# Design review: a minibinder for a bacterial oxidoreductase domain

The target is a bacterial protein containing a pyruvate/ketoisovalerate oxidoreductase catalytic domain. Its binding site comprises an exposed strand edge, a neighboring helical face and the surrounding loops. The 63-residue binder pairs its first strand with that edge and brings a helix and further strands alongside.

Target sequence: MREIRFHGRGGQGAAMAAEILAAALVRDGRFAAAFPMFGFERRGAPVTAFLRLDARPIRERTQVYTPDCLIVLDRGLARGGGIFEGFKPGGVLLVNGAALPALPPGVDVGLAAVVPASAIALEELGRPAANTAMLGAFARLTGWVSRAAVLDALPDYFDGDALAGNRRAVERGHDEMVPAPTGEVVRAIP

Starting binder: EEEEEEEFEEFIEEQLKKVPDNSPYYFAARLGDDDDTITFRAVFLDEDGDRLVFEKTVPLPRR

Structure prediction before any mutation:
């Protein structure tokens, strides 16, 4: 079983990103569960969402305390290091932006990438809804879901021009993702 | 706060009774636009790859 935690702000589509990814995973023959952090939803506030995936039925119903992967829709949320709580050593880190944030001491990232998902979304959708571009990058970075499955899930959520724009956002997120070094990076000073 | 989690779990258990154990599926929960409601979804694939979709929308007690 693999566990993903999404970190974003209201309006960035963290919960929707988790649901679209769940739909894509089922098209690839997986089981998935996608849900928000219950009791914390506020407009404009930090938003947390969770996804579990497995080849077997999922029975776990708790929040994701020990994620294998962090998908960071708002790079600014890395300030203070709270989004890294429980992050598994050697885990996957995908960040919306041009560069990784400063990592807290002791955070061990095994695989990392950045993608300019807000910029892609502005160009393709006319607004900075980064969620679908992040999923394109996620598919390329991890291989946990196929790009084709992500694209094939989009009609369940979008139609018309929005569907066309989000398909382009997924393709660009996939293509414009930049792997990042996982060795020593700029670290926050206490 | 745990009330939404319990309702999600009950929704999941109810839908799992309706389909074969080995069918690929996902569950999702998402807040409505005004934070007034939460919608639960269960999506199953049948043998032909067609989607069976179940939804339940419930009001949120905190507003």
């Amino acid at each position: 079983m693999r566990e993903i935690r999404f970190h974003g702000r209201g309006g960035q589509g963290a919960a929707m990103a988790a649901e679209i990814l769940a739909a894509a995973l089922v098209r690839d023959g997986r089981f998935a569960a996608a849900f928000p952090m219950f009791g914390f939803e506020r407009r404009g506030a930090p938003v947390t969402a969770f996804l579990r995936l497995d080849a077997r039925p999922i029975r776990e119903r708790t929040q994701v305390y020990t994620p294998d992967c962090l998908i960071v829709l708002d790079r600014g949320l890395a300030r203070g290091g709270g989004i890294f709580e429980g992050f598994k050593p050697g885990g996957v880190l995908l960040v919306n932006g041009a560069a990784l944030p400063a990592l807290p001491p002791g955070v061990d990232v095994g695989l990392a990438a950045v993608v300019p998902a807000s910029a892609i979304a502005l160009e393709e959708l006319g607004r900075p809804a980064a969620n679908t571009a992040m999923l394109g990058a996620f598919a390329r970075l991890t291989g946990w879901v196929s790009r084709a499955a992500v694209l094939d899930a989009l009609p369940d959520y979008f139609d018309g021009d929005a569907l066309a724009g989000n398909r382009r956002a997924v393709e660009r997120g996939h293509d414009e993702m930049v792997p990042a070094p996982t060795g020593e990076v700029v670290r926050a000073i206490p | 706060e745990e009330e939404e989690e319990e309702e999600f779990e009950e929704f999941i258990e109810e839908q799992l009774k309706k389909v074969p154990d080995n069918s690929p599926y996902y569950f999702a929960a998402r807040l409505g636009d005004d934070d007034d409601t939460i919608t639960f979804r269960a999506v199953f694939l049948d043998e032909d790859g067609d989607r069976l979709v179940f939804e339940k929308t419930v009001p949120l007690p905190r507003r």

Every structure here, and every gain, loss or unchanged result, is a computational estimate rather than a measurement. Each step makes one or more replacements in the binder and is compared with the baseline, the best design up to that point.

## The paired strand and its flanks

Step 1 combines Tyr26→Ile and Leu31→Arg in the binder's first strand. Tyr26 lies against target Ala22, Ala23, Val26 and Ala32 and hydrogen-bonds to Tyr157, while Leu31 touches target Glu41. Upon these replacements, the complex is predicted to form less readily, and no reliable pose emerges. A short, branched isoleucine may fit the hydrophobic patch poorly, but the arginine could equally be responsible.

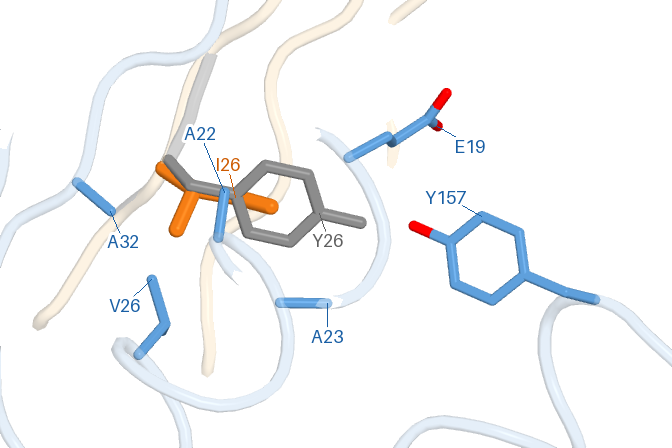
Binder Tyr26→Ile near target Ala22, Ala23, Val26, Ala32 and Tyr157, with the old side chain gray, the new one orange and target residues blue. Only one of the repeated predictions is pictured each time, with dashes for its possible hydrogen bonds; the discussion ignores those that don't recur across predictions.

For step 2, consider Glu1→Ala with Arg41→Phe. Glu1, at the binder's tip, only grazes target Phe38 and Gly39; Arg41, in the second strand, forms a salt bridge with target Glu19. Predicted affinity is neither raised nor lowered, so the baseline stays. Ala1 rests on Phe38, and Phe41 finds no lasting partner. Either the salt bridge matters little in this design or the new packing offsets its loss.

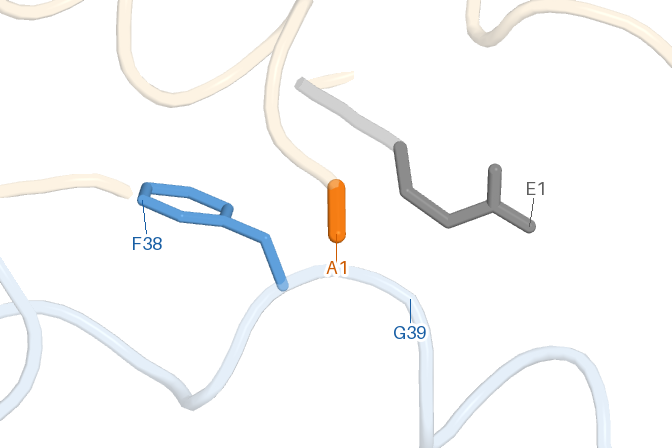
Binder Glu1→Ala beside target Phe38 and Gly39.

Step 3 makes Arg51→Lys and Glu55→Lys in the third strand. Arg51 packs and forms a salt bridge with target Asp156, close to the like-charged target Arg27, whereas Glu55 has no regular contact. Modelled binding afterward is about the same, and neither is kept. Lys51 retains both the salt bridge and the uncomfortable neighbor, so the electrostatics probably change little. Lys55 stays clear of the target.

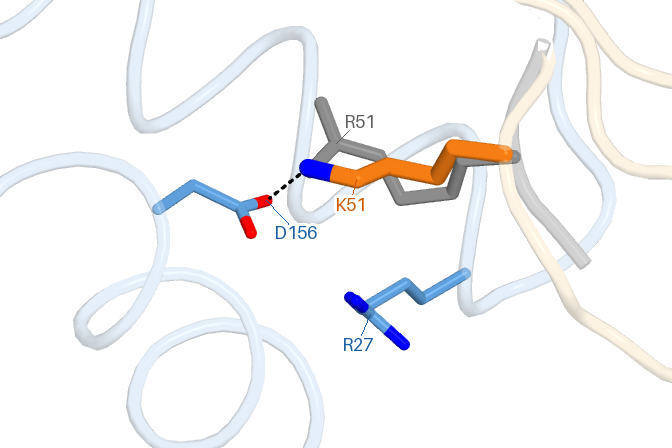
Binder Arg51→Lys with target Arg27 and Asp156.

Step 4 assesses the Glu4→Asp, Tyr25→Arg variant. Glu4, in the binder's helix, leans on target Phe38. Tyr25 covers target Phe31 and Pro57 and pairs through its backbone with Ala32. Predicted binding is weaker than the baseline's, with no dependable pose. Losing an aromatic ring on a hydrophobic surface is a plausible cause, though the shorter aspartate, which also favors helices less, may contribute.

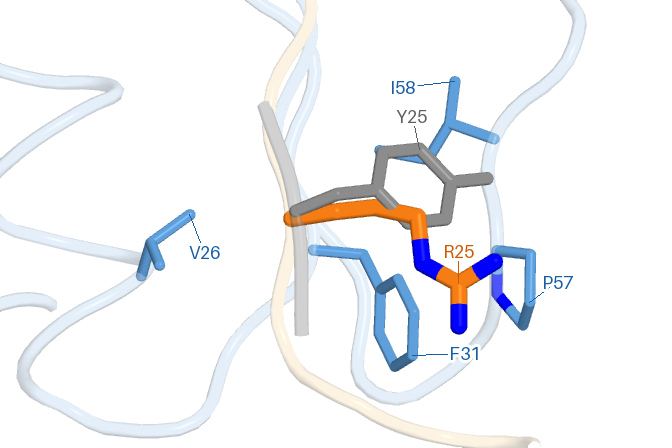
Binder Tyr25→Arg among target Val26, Phe31, Pro57 and Ile58.

Step 5 pairs Glu1→Lys, at the tip that skims target Phe38 and Gly39, with Arg51→Asn, at the salt bridge to target Asp156. The complex is expected to form about as readily, and the baseline stands. Lys1 makes no steady contact, and Asn51 hydrogen-bonds to Asp156. Binder Phe27 and Asp35 pick up target Ala33 and Phe40, respectively, while binder Glu5 and Phe8 lose their packing around target Phe38. These shifts may cancel out.

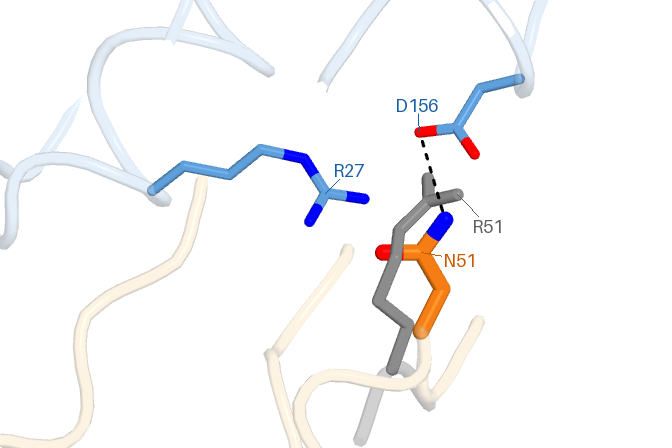
Binder Arg51→Asn with target Arg27 and Asp156.

For step 6, consider Arg41→Tyr alone, which removes that position's salt bridge to target Glu19. Predicted affinity is lowered, and the binder cannot be placed with confidence. Lost charge pairing is an incomplete explanation, since phenylalanine was tolerated in step 2. The added hydroxyl may be hard to accommodate, or Ala1 may have compensated earlier.

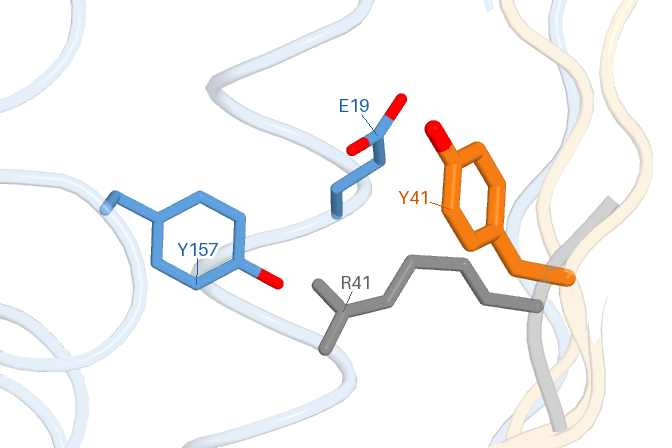
Binder Arg41→Tyr near target Glu19 and Tyr157.

Step 7 joins Phe8→Val with Arg51→Lys. The helix residue Phe8 sits against target Phe35 and Phe38, and Arg51 pairs with target Asp156. Computed binding afterward is weaker, and the pose is uncertain. Because Lys51 appeared harmless in step 3, suspicion falls on valine, which has less reach than an aromatic ring and suits a helix poorly.

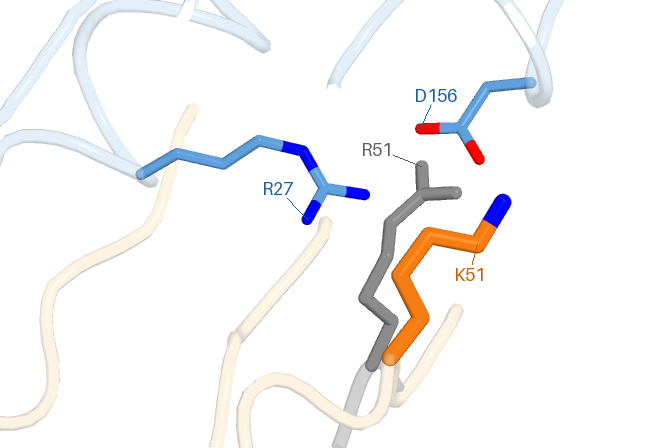
Binder Arg51→Lys, one of this step's replacements, with target Arg27 and Asp156.

Step 8 assesses the Pro24→Asn, Ala29→Pro variant. Pro24, at the start of the first strand, brushes target Val26, Arg30 and Phe31. Ala29 hydrogen-bonds through its backbone to target Ala34 and touches Phe38. Predicted binding is far weaker than the baseline's, and no credible pose remains. Proline lacks an amide hydrogen and distorts strands, so it probably disrupts the pairing, although Asn24 is not tested separately.

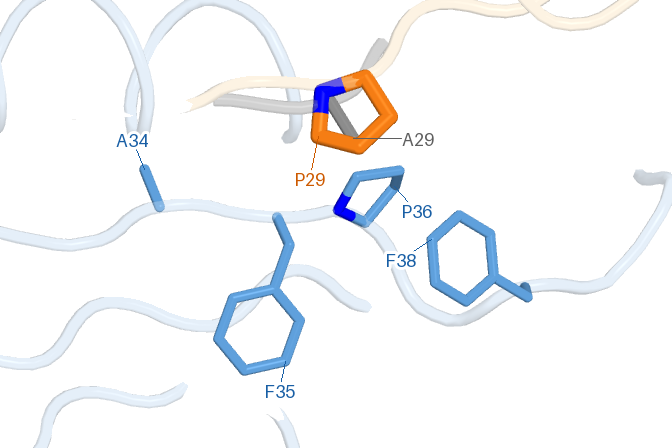
Binder Ala29→Pro beside target Ala34, Phe35, Pro36 and Phe38.

## The helical face and neighboring loops

Step 9 brings Pro24→Lys together with Tyr26→Met. Pro24 has only glancing contacts, while Tyr26 occupies the target patch of Ala22, Ala23, Val26 and Ala32 and bonds to Tyr157. Upon these replacements, the complex is predicted to form more readily, and both enter the baseline. Lys24 lies along target Gly29 and Phe31 and hydrogen-bonds to the Gly29 backbone. Met26 keeps the hydrophobic contacts without the Tyr157 bond, and binder Arg51 stops packing on target Asp156. The lysine's reach, the methionine's flexible fit or both could account for the gain.

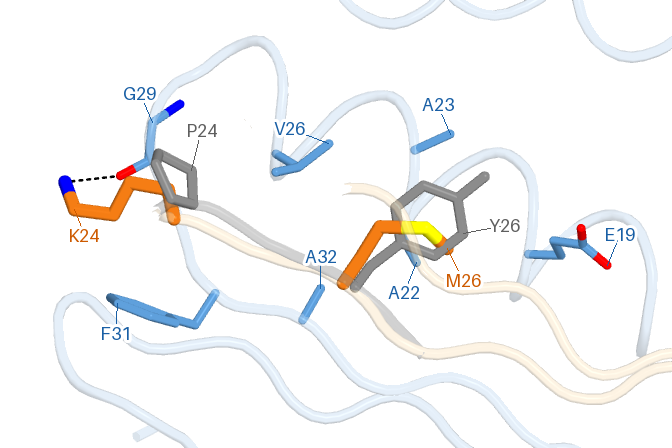
Binder Tyr26→Met and Pro24→Lys with target Ala22, Ala23, Val26, Gly29, Phe31 and Ala32.

For step 10, consider Gln15→Met in the helix and Val43→Ile in the second strand. Gln15 has no consistent target contact, and Val43 scarcely reaches target Val26. Predicted affinity is raised greatly, and the pair is carried forward. Ile43 now packs against target Ala23, while Met15 remains off the interface. Binder Leu31 also meets target Arg42, and binder Tyr25 leaves target Pro57. Isoleucine's extra carbon may fill a gap against the target helix, but methionine could help by stabilizing the binder itself.

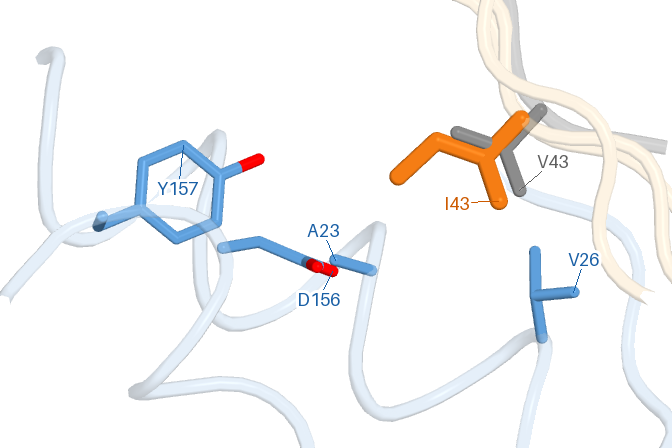
Binder Val43→Ile near target Ala23, Val26, Asp156 and Tyr157.

Step 11 makes Ile12→Glu, where the binder's helix rests against target Arg61. Modelled binding afterward is essentially the same, so isoleucine stays. Glu12 forms a salt bridge with Arg61, apparently an even trade for the packing. Charged groups pay to shed water, so a new ion pair need not bring a net benefit.

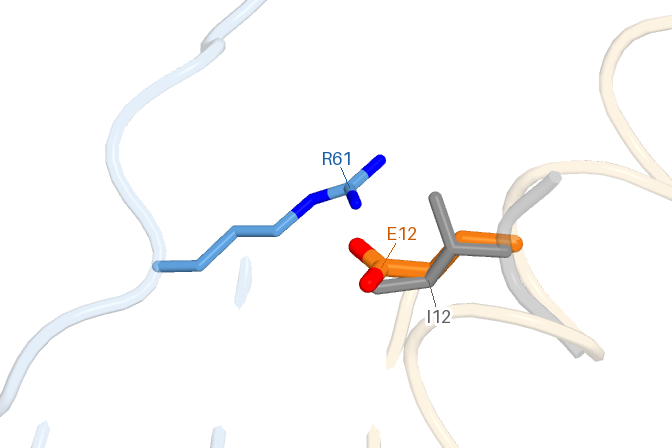
Binder Ile12→Glu beside target Arg61.

Step 12 assesses the Leu31→Tyr variant, at the end of the first strand where leucine now touches target Arg42. Predicted binding is stronger than the baseline's, and the tyrosine is adopted. Its ring packs against target Pro36 and Phe38, and it hydrogen-bonds to the backbone of Gly39, although binder Ala29 loses a contact with target Phe35. This lone replacement clearly owns the gain, probably because tyrosine offers the loop both a flat nonpolar face and a polar tip.

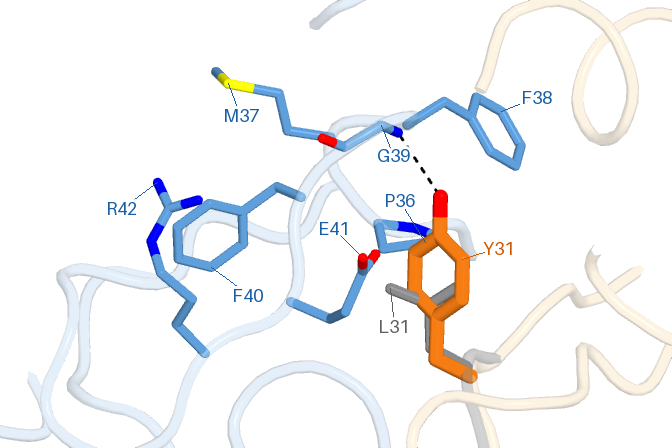
Binder Leu31→Tyr against the target loop from Pro36 to Arg42.

## The outer strands and helix

Step 13 combines Asp48→Glu, in a loop with no steady target contact, and Arg51→Val. Arg51 currently bridges to target Asp156 and lies against target Arg27. The complex is expected to form as readily as before, and the baseline is retained. Glu48 stays away from the target. Val51 packs on Arg27, and binder Ile43 and Leu45 add contacts with target Val26 and Arg27, respectively. Giving up the salt bridge also removes a repulsion, which may explain this position's tolerance.

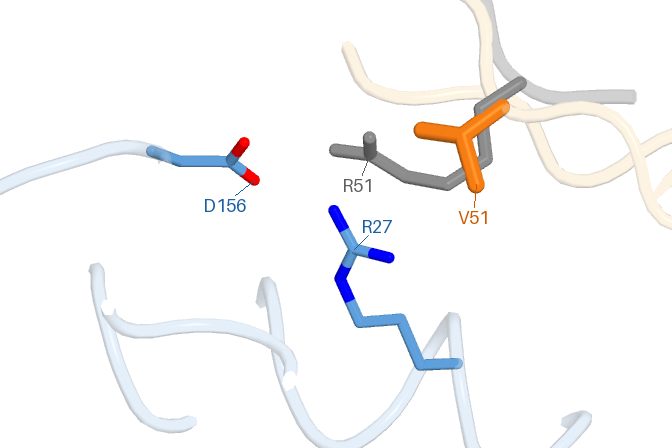
Binder Arg51→Val with target Arg27 and Asp156.

For step 14, consider Glu1→Gln with Arg41→Phe. Glu1 now has no lasting contact, while Arg41 pairs with target Glu19 and also packs and hydrogen-bonds with Tyr157. Predicted affinity is lowered, and both are dropped. Gln1 touches nothing consistently, Phe41 merely lies against Glu19, and binder Ala28 gains target Ala34. Arginine's added engagement of Tyr157 may make it costlier to lose than in step 2, though the accompanying replacement differs too.

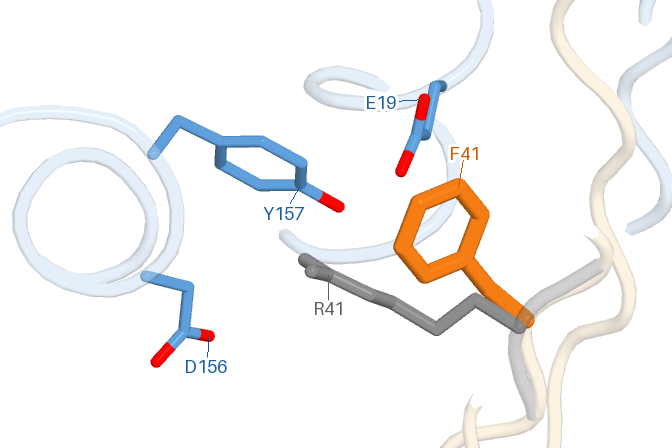
Binder Arg41→Phe near target Glu19, Asp156 and Tyr157.

Step 15 makes Ile12→Trp and Leu45→Trp, enlarging side chains that touch target Arg61 and Val26, respectively. Computed binding afterward is about the same, and neither is adopted. Trp12 spreads over target Ala33, Ile58 and Arg61, and Trp45 over Val26 and Arg27. Binder Lys24 and Ala28 gain contacts, but binder Ile43 loses target Ala23 and binder Arg51 loses its packing on target Arg27. The bulk seems to redistribute packing without improving it.

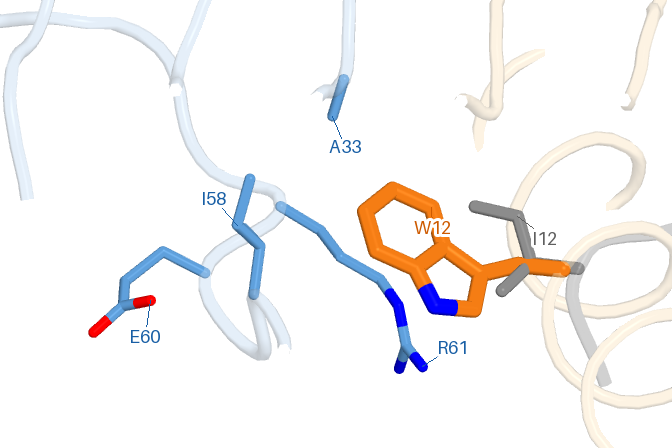
Binder Ile12→Trp among target Ala33, Ile58, Glu60 and Arg61.

Step 16 assesses the Asp48→Glu, Phe54→Tyr variant, altering loop and third-strand residues without steady target contacts. Predicted binding is on par with the baseline, which stays. Neither new side chain engages the target, as might be expected of conservative changes outside the interface.

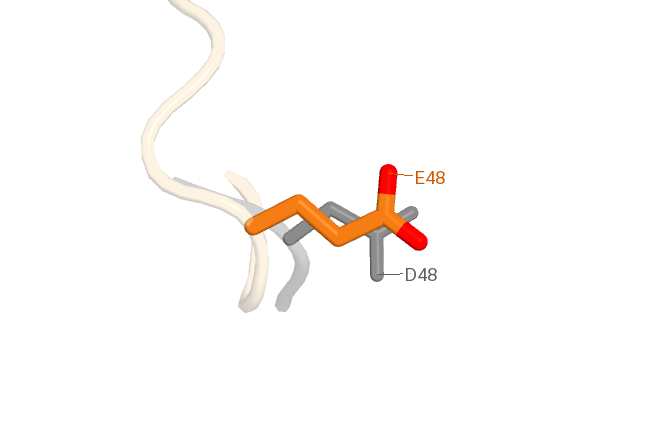
Binder Asp48→Glu, with no target residue near enough to draw.

## Along the strand edge

Step 17 makes Lys24→Val, where lysine lies along target Gly29 and Phe31. Upon this replacement, the complex is predicted to form far less readily, so lysine remains. Val24 touches target Val26, Gly29 and Arg30 but not Phe31. A short, branched side chain may sit badly here, though the contacts alone do not explain so large a drop.

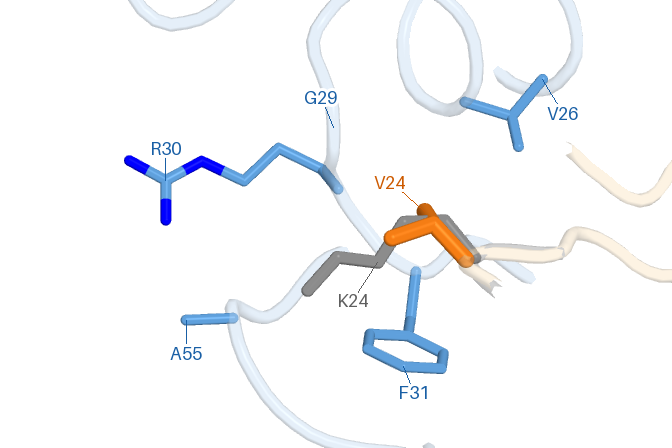
Binder Lys24→Val among target Val26, Gly29, Arg30 and Phe31.

For step 18, consider Phe27→Tyr with Ala29→Val. Phe27 pairs through its backbone with target Ala32 and Ala34; Ala29 pairs with target Ala34 and touches Phe38. Predicted affinity is lowered sharply, and the baseline is kept. The backbone bonds survive, but the pose shifts. Tyr27 packs on target Ala33, Ile58 and Arg61 and bonds to the backbone of Ile58 and Glu60, while Val29 meets target Phe35. The binder's helix gains contacts with target Arg59 and Arg61, but its Glu4 and Glu5 leave target Phe38 and its Phe8 leaves target Phe35. Either enlargement may push the helix out of a better position.

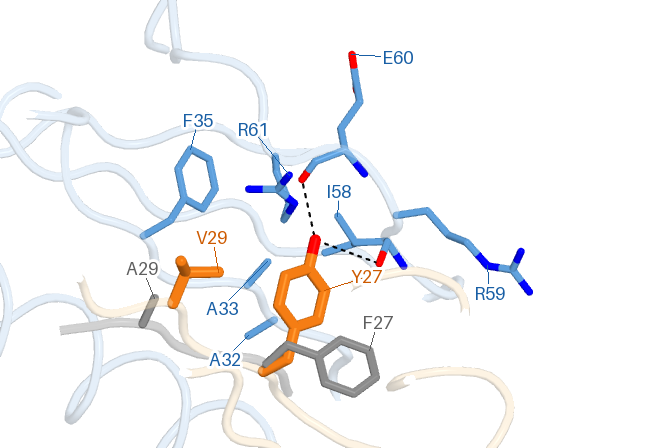
Binder Phe27→Tyr and Ala29→Val with target Ala32, Ala33, Phe35 and Ile58 through Arg61.

## What the target asks of a binder

The best design is the baseline from step 12, carrying Gln15→Met, Pro24→Lys, Tyr26→Met, Leu31→Tyr and Val43→Ile. It has a confidently modelled interface and is predicted to bind far more strongly than the starting design.

Final binder: EEEEEEEFEEFIEEMLKKVPDNSKYMFAARYGDDDDTITFRAIFLDEDGDRLVFEKTVPLPRR

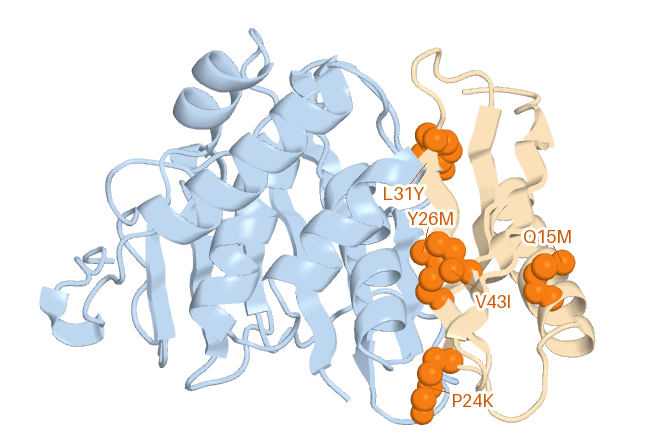
The whole final complex, with the target pale blue, the binder pale orange and side chains that differ from the start as orange spheres.

The predictions favor an intact strand pairing between binder Tyr25, Phe27 and Ala29 and target Ala32 and Ala34. At its ends, they favor the long Lys24 along target Gly29 and Phe31, and the aromatic, hydrogen-bonding Tyr31 against target Pro36, Phe38 and Gly39.

The best-scoring arrangement covers the target's Ala22, Ala23 and Val26 with aliphatic side chains, namely binder Met26, Ile43 and Leu45, and keeps binder Phe8 against target Phe35 and Phe38. Target Glu19 is met by positive charge from binder Arg30, which is never varied, and Arg41, which also engages target Tyr157. Binder positions 12 and 51 accept varied chemistry with little predicted effect.

The predictions argue against valine at binder position 24 and, in the improved design, an aromatic ring at 41. With less certainty, because these come in pairs, they also discourage proline within the paired strand, loss of the rings at 8 or 25, and enlarging 27 and 29 together.